# Shaping a nanobody against ribosomal protein uS17

The starting design is a 118-residue nanobody that sits against a loop-rich surface of its target, the bacterial small ribosomal subunit protein uS17, using all three CDR loops and part of its framework. Every structure and outcome here is a computational prediction, with no experiment to confirm it.

Target sequence: MERNSRKVIIGNVVSNKMDKTIVVEVATFVSHPLYKKQMKKTTKFKAHDENNECLIGDRVKIMETRPLSREKRWRLVEILERVK

Starting nanobody: QVQLQESGGGLVQAGGSLRLSCAASGSTDHIGQEGWYRQAPGKEREFVAAIKSSGRTIYADSVKGRFTISRDNAKNTVYLQMNSLKPEDTAVYYCAVVQTRYYILFYWGQGTQVTVSS

Predicted structure:
Amino acid sequence: MERNSRKVIIGNVVSNKMDKTIVVEVATFVSHPLYKKQMKKTTKFKAHDENNECLIGDRVKIMETRPLSREKRWRLVEILERVK
Amino acid sequence: QVQLQESGGGLVQAGGSLRLSCAASGSTDHIGQEGWYRQAPGKEREFVAAIKSSGRTIYADSVKGRFTISRDNAKNTVYLQMNSLKPEDTAVYYCAVVQTRYYILFYWGQGTQVTVSS
């Protein structure tokens, strides 16, 4: 099966100021080479939100896509949960 | 600190209208998003409407066409105009504000009761 050509990640919307663009923050854990410990690293991704539907705090799924701009290489797939 | 004061709730007949207000005070710089949520007894709080710093608005499907969110920046006040009210709209309505200065911080009002009688 060859269904893994597109990467999907889950994160939280931290900005929706720009038209059709959200910034999604994703936490990952990496091993520190000197300390042999898991360390939390957060990374921000710009993603396309065609319908301007995301709100700050939304938990979203984004999928890798062709570059839409220098930094926008992801698109909104789904809003998983709104802030309650 | 941001302090939120909601007003405008009350009892209204089905088909009627109410306008809710949410006045913000304190350190109100860098507000990126304002919104309204509601909670009926025994139910989870649910999203109703939001307005972004750009002025773009977002509505829950259940209220589209009946409710309008707006903002008066001079008064630091957000409004929810509720028209064609139904008994199903009965809930405590909460104002929420998102400040994006150093951290993303959510502030909530105390809630105002809206009761729609049939």

Numbering runs sequentially along each chain and follows no antibody scheme. Target residues are always marked as such, and all others belong to the binder.

Target L55 and I56 form the hydrophobic center of the site. F47, A50 and I58 lie against the leucine, while V98 and I104 meet the isoleucine. Q33 touches both and hydrogen-bonds to target N16 and the backbone of target I56. On one flank, K52 and R56 bond to the target's backbone. On the other, F106 and W108 rest on target V83, and E44 forms a salt bridge with target K84.

Each mutant is made from, and compared with, the best design so far, called the incumbent.

## CDR3 and the flanks of the site

Problem: I104 in CDR3 lies against target V14 and I56. What does I104→V do?

Solution: The mutant comes out ahead in the prediction and becomes the incumbent. Valine keeps the branched hydrophobic shape with one carbon fewer. It touches the same target residues, so the contacts do not explain the gain.

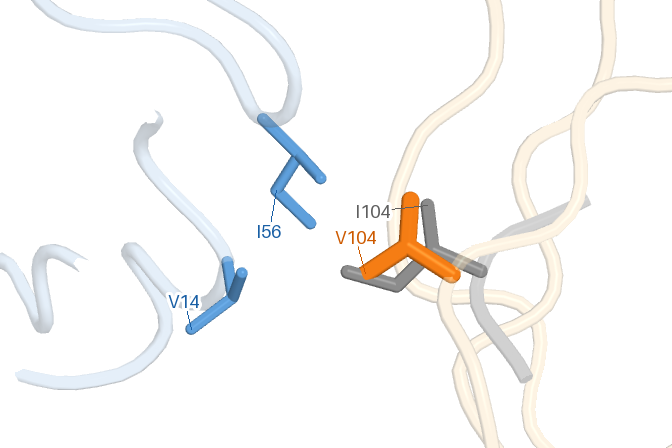
I104→V beside target V14 and I56, with the old side chain gray, the new one orange and target residues blue. Dashes in these pictures mark polar contacts in a single prediction; the description keeps to bonds found in a majority of the models.

Problem: R56→K + F106→I keeps a positive charge in CDR2 and a hydrophobic residue in CDR3. How does it fare?

Solution: It is far less likely to bind, by the model. In the incumbent, R56 forms a salt bridge with target D19, whereas lysine only grazes target N51 and N52. Isoleucine keeps target V83 but loses target G57. Shape probably matters beyond chemical class, though either edit could be responsible.

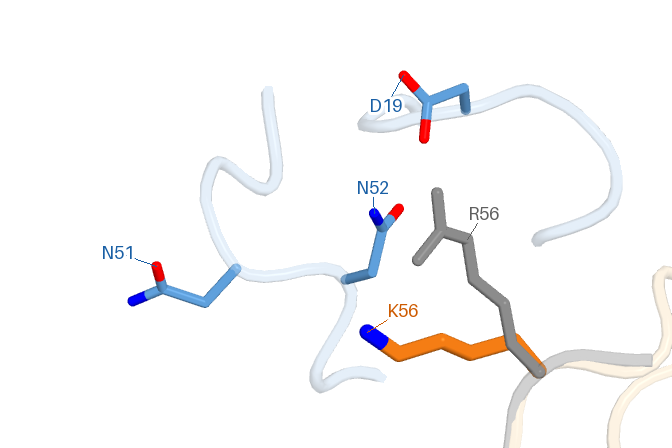
R56→K near target D19, N51 and N52.

Problem: What follows from Y103→G + F106→L, both in CDR3?

Solution: The mutant underperforms in silico. Position 103 has no lasting target contact before or after. Leucine reaches target V83 but not target G57, while F47 loses target R82 and W108 loses target V83. A flat ring may cover the target's glycine better, although a new glycine could also loosen CDR3.

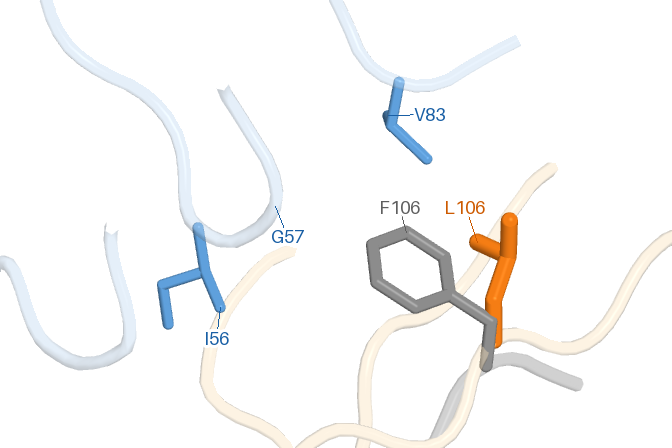
F106→L with target I56, G57 and V83.

## Around target L55 and I56

Problem: G32 in CDR1 and T100 in CDR3 only skim the target. What happens with G32→M + T100→L?

Solution: The pair is computed to be unfavorable. Methionine settles against target K17 and I56, while leucine brushes target V14 and loses threonine's faint touch on target I56. Added contact does not guarantee a better design.

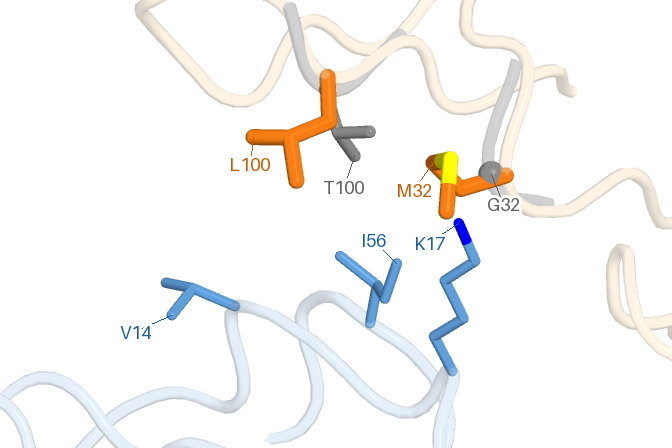
G32→M + T100→L among target V14, K17 and I56.

Problem: How does the interface respond to aromatic rings in CDR2 and CDR3, with S53→W + V98→F?

Solution: The edits are predicted to destabilize the complex greatly. Tryptophan leans on target K17, phenylalanine reaches target V83 as well as target I56, and K52 gains target L55. However, F106 loses target G57 and W108 loses target V83. The ring at 98 may crowd its neighbors, but its effect is not isolated.

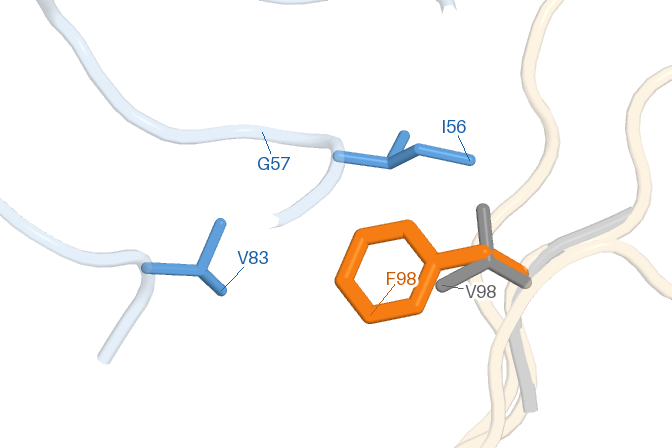
V98→F beside target I56, G57 and V83.

Problem: What is the effect of Q33→T + K52→L, in CDR1 and CDR2?

Solution: The mutant falls far behind in the prediction and cannot be placed reliably on the target. Q33 bonded to target N16 and the backbone of target I56, and K52 to the backbone of target N52. Threonine may be too short to replace glutamine, and a leucine side chain cannot hydrogen-bond.

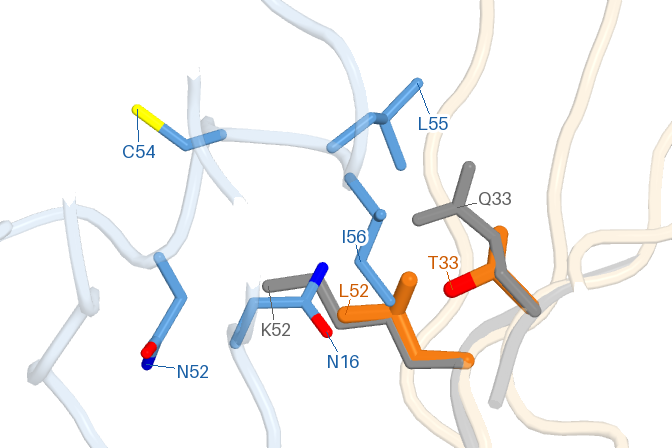
Q33→T + K52→L laid onto the incumbent's pose, with target N16, N52, L55 and I56.

Problem: Within CDR2, what comes of A50→D + R56→S?

Solution: This pair is computed to be highly unfavorable, and its binding position is uncertain. Aspartate puts a charge where alanine met the hydrophobic target L55, and serine cannot form arginine's salt bridge with target D19. Either cost might be enough.

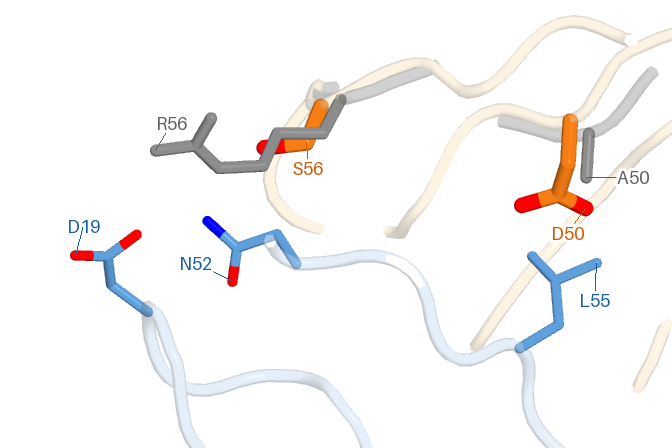
A50→D + R56→S near target D19, N52 and L55.

Problem: Q33 and I58 both touch target L55. How does Q33→L + I58→F compare?

Solution: By the model, it is much less likely to bind, and no dependable pose emerges. Leucine is close to glutamine in size but lacks its hydrogen-bonding amide. Phenylalanine adds bulk where isoleucine lay against target E53 and L55. Both changes are plausible causes.

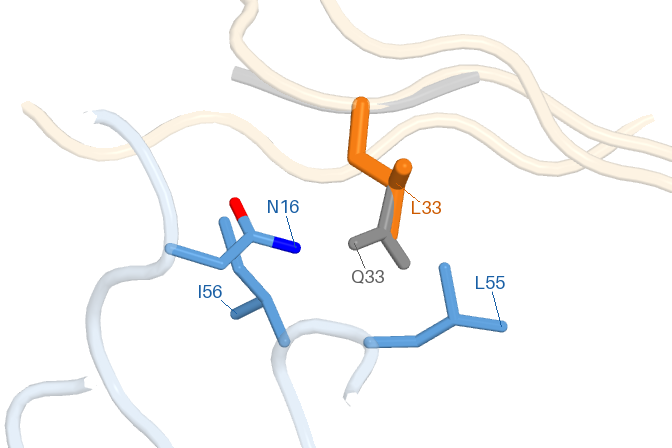
Q33→L superimposed on the incumbent's pose, with target N16, L55 and I56.

Problem: What does a long, flexible side chain do in the single edit T100→M?

Solution: It comes out behind in the prediction. Threonine grazed target V14 and I56, whereas methionine makes fuller contact with target S15 and I56. The contacts alone do not explain the loss, but this position may prefer a compact residue.

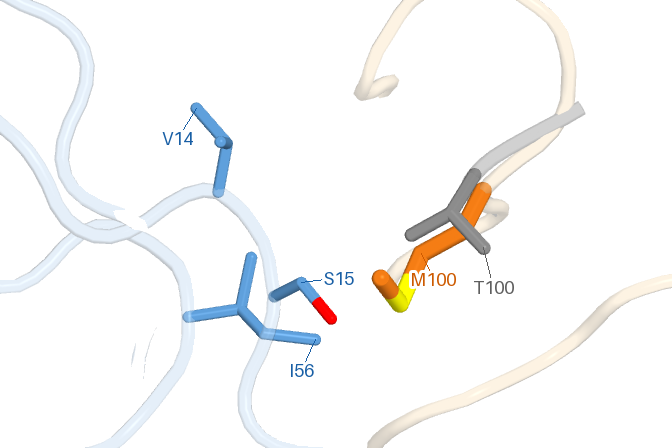
T100→M beside target V14, S15 and I56.

Problem: How does CDR3 take V98→L + F106→D?

Solution: The edits are predicted to destabilize the complex. Leucine still meets target I56, but aspartate gives up target G57 and V83, a patch with no charge to complement it. The nanobody shifts: Y37 bonds to the backbone of target V83, and Y103 reaches target N12 and E25. These gains apparently fail to offset the losses, which include Q33's bond to target N16 and V104's contacts with target V14 and I56.

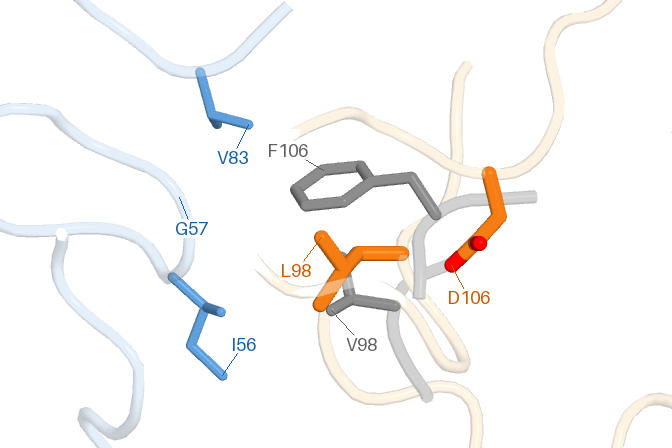
V98→L + F106→D with target I56, G57 and V83.

## CDR2 and the neighboring hydrophobic patch

Problem: K52→E + S54→G reverses a charge and removes a small side chain in CDR2. What results?

Solution: The mutant underperforms severely in silico, with no trustworthy placement. K52 donated a hydrogen bond to the backbone of target N52, which glutamate's charged side chain cannot do. S54 scarcely touched target K17, but glycine might contribute by making the loop more flexible.

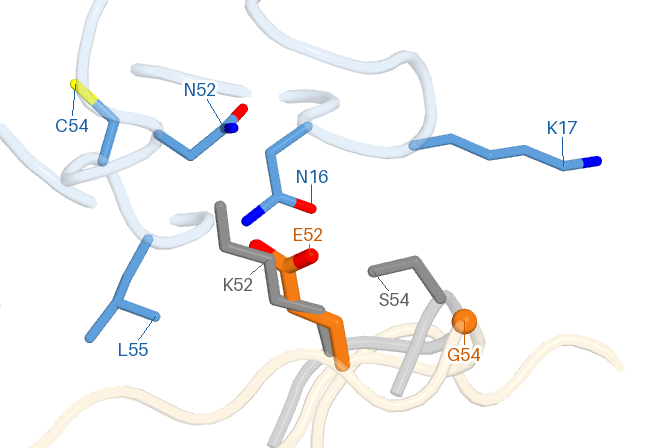
K52→E + S54→G laid onto the incumbent's pose, with target N16, K17 and N52.

Problem: What happens when V98→K brings a positive charge into CDR3?

Solution: Binding becomes far less likely, by the model, and the pose is unresolved. Valine sat against target I56. Lysine would probably bury a long, charged side chain there without a partner, and this edit alone accounts for the drop.

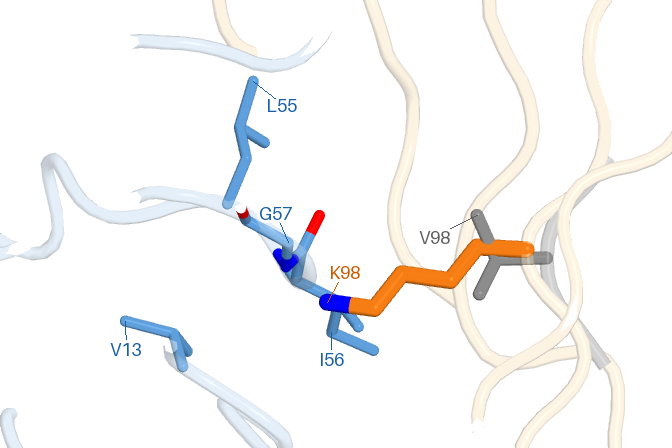
V98→K superimposed on the incumbent's pose, with target V13, L55, I56 and G57.

Problem: Where does S53→M + I58→T, both in CDR2, leave the design?

Solution: It comes out behind in the prediction. Methionine gains contact with target K17, but threonine only brushes target N52, L55 and R82, where isoleucine sat firmly on target E53 and L55. A polar residue at 58 may cover the target's leucine poorly, though the edits are not separated.

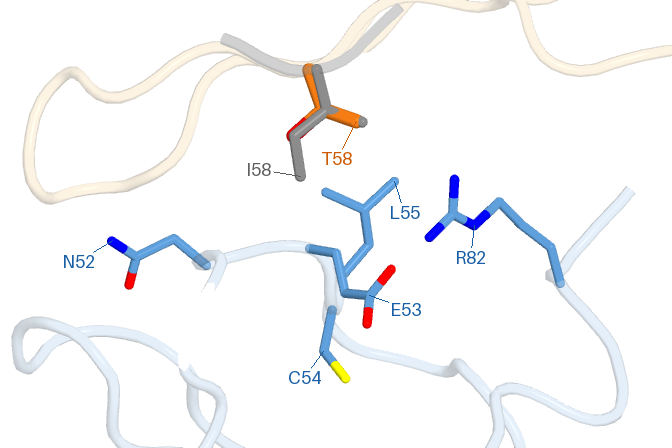
I58→T near target N52, E53, L55 and R82.

Problem: What does T100→L do when G32 is left alone?

Solution: It is computed to be unfavorable by itself. Leucine now rests on target I56, but V104 loses its contact with that residue. The larger side chain seems to trade one contact for another.

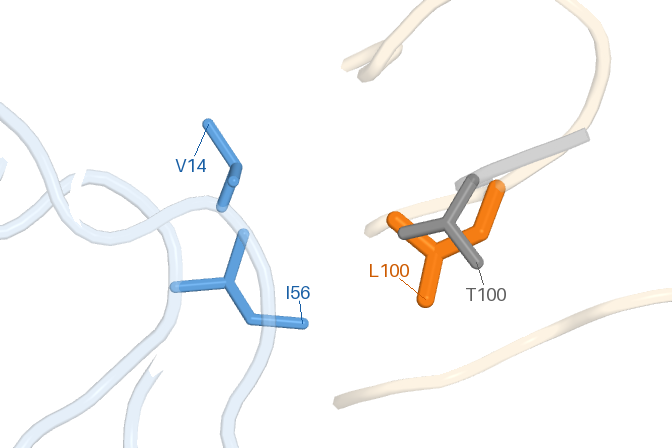
T100→L beside target V14 and I56.

Problem: How does Q33→W fare at the center of the site?

Solution: It is predicted to destabilize the complex severely, leaving no reliable pose. Glutamine lay against target L55 and I56 while hydrogen-bonding to the target. The bulky indole probably cannot fit that space or reproduce those bonds.

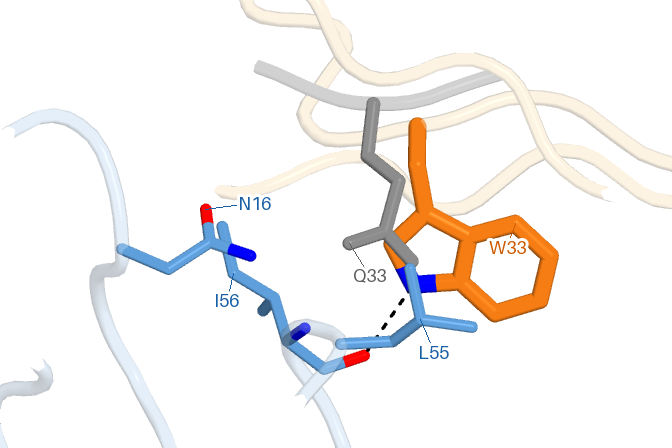
Q33→W laid onto the incumbent's pose, with target N16, L55 and I56.

Problem: What is the result of placing valine in both CDR2 and CDR3, with I58→V + T100→V?

Solution: The mutant outperforms the incumbent in silico and replaces it, carrying V104 along. V58 still lies on target E53 and L55, and V100 still only grazes target V14 and I56. Compact hydrophobic residues may suit both sites, but the unchanged contacts do not show why, or which edit helps.

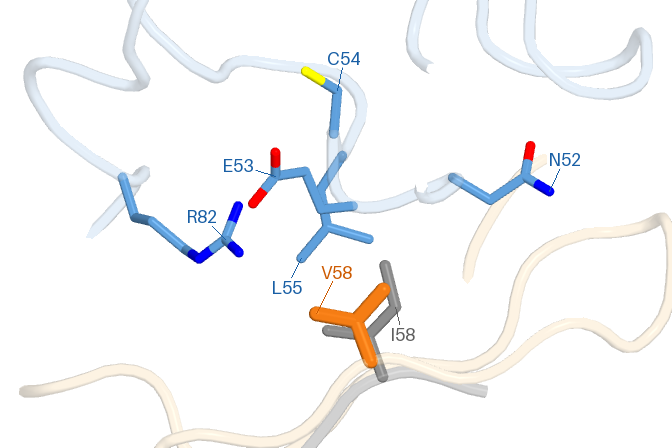
I58→V with target E53, L55 and their neighbors.

Problem: What follows when V58→I + F106→R restores isoleucine in CDR2 and adds a charge to CDR3?

Solution: The mutant lands far behind in the prediction. Position 58 keeps its partners, while arginine exchanges contact with target G57 and V83 for a bond to the backbone of target I56. Y37 gains target K84, but R56, V104 and W108 lose contacts with target D19, I56 and V83, respectively. Losing the ring is the likelier cause, though the reversion may contribute.

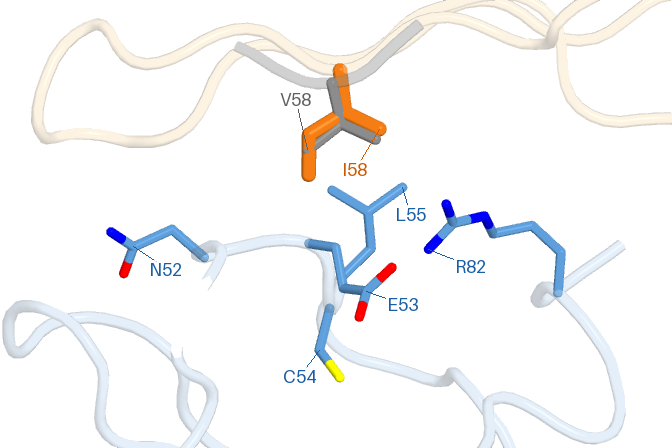
V58→I with target E53, L55 and their neighbors.

Problem: G32→A + K52→N adds a methyl group in CDR1 and puts a neutral amide in CDR2. What is the outcome?

Solution: The pair is predicted to stabilize the complex, and the mutant becomes the incumbent. Alanine merely brushes target I56. Lysine bonded to the backbone of target N52 and C54, whereas asparagine bonds to both the side chain and backbone of target N16. Q33 loses its own bond to target N16, but S54 and R56 gain bonds to the backbone of target K17, and V100 closes onto target I56. The shorter residue may let CDR2 approach this target loop, though neither edit is tested alone.

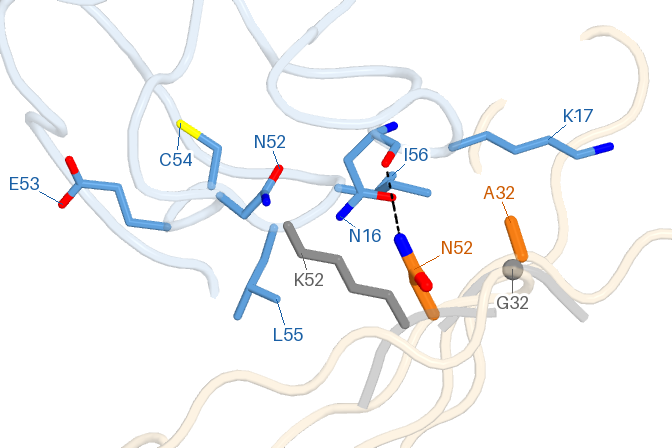
G32→A + K52→N among target N16, K17, N52, C54 and I56.

## The whole interface

The last incumbent is the best design overall. It carries G32→A + K52→N + I58→V + T100→V + I104→V and is far more likely to bind than the starting design, by the model, with a confidently predicted interface.

Final nanobody: QVQLQESGGGLVQAGGSLRLSCAASGSTDHIAQEGWYRQAPGKEREFVAAINSSGRTVYADSVKGRFTISRDNAKNTVYLQMNSLKPEDTAVYYCAVVQVRYYVLFYWGQGTQVTVSS

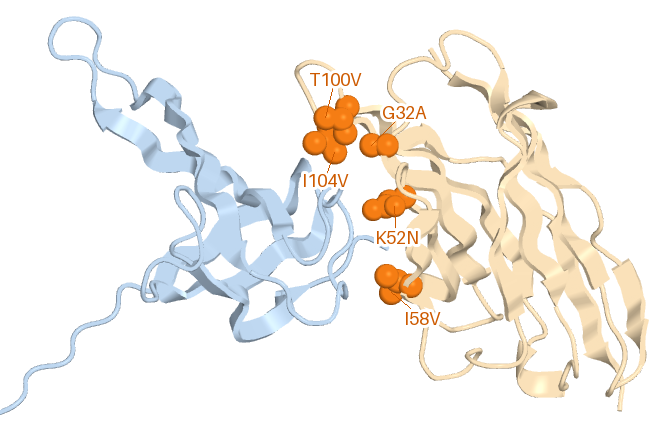
The final complex, with the target pale blue, the binder pale orange and side chains that differ from the start as orange spheres.

The predictions favor compact hydrophobic side chains around target L55 and I56. A50 and V58 join F47 on the leucine, and valines at 98, 100 and 104 surround the isoleucine. Glutamine at 33 spans both and bonds to the target's backbone. Phenylalanine at 106 covers target G57 and V83, with W108 alongside.

Along the target loop from N16 to D19, the predictions favor polar partners: asparagine at 52, serine at 54 and arginine at 56. All bond to the backbone, and the arginine also pairs with target D19. E44 supplies a salt bridge to target K84 on the opposite flank.

The single edits argue against tryptophan at 33, lysine at 98, and leucine or methionine at 100. The paired edits argue, less directly, against acidic residues at 50 or 52 and against replacing R56 or F106. Across this site, the predictions reward close fit and well-placed hydrogen bonds more than added bulk.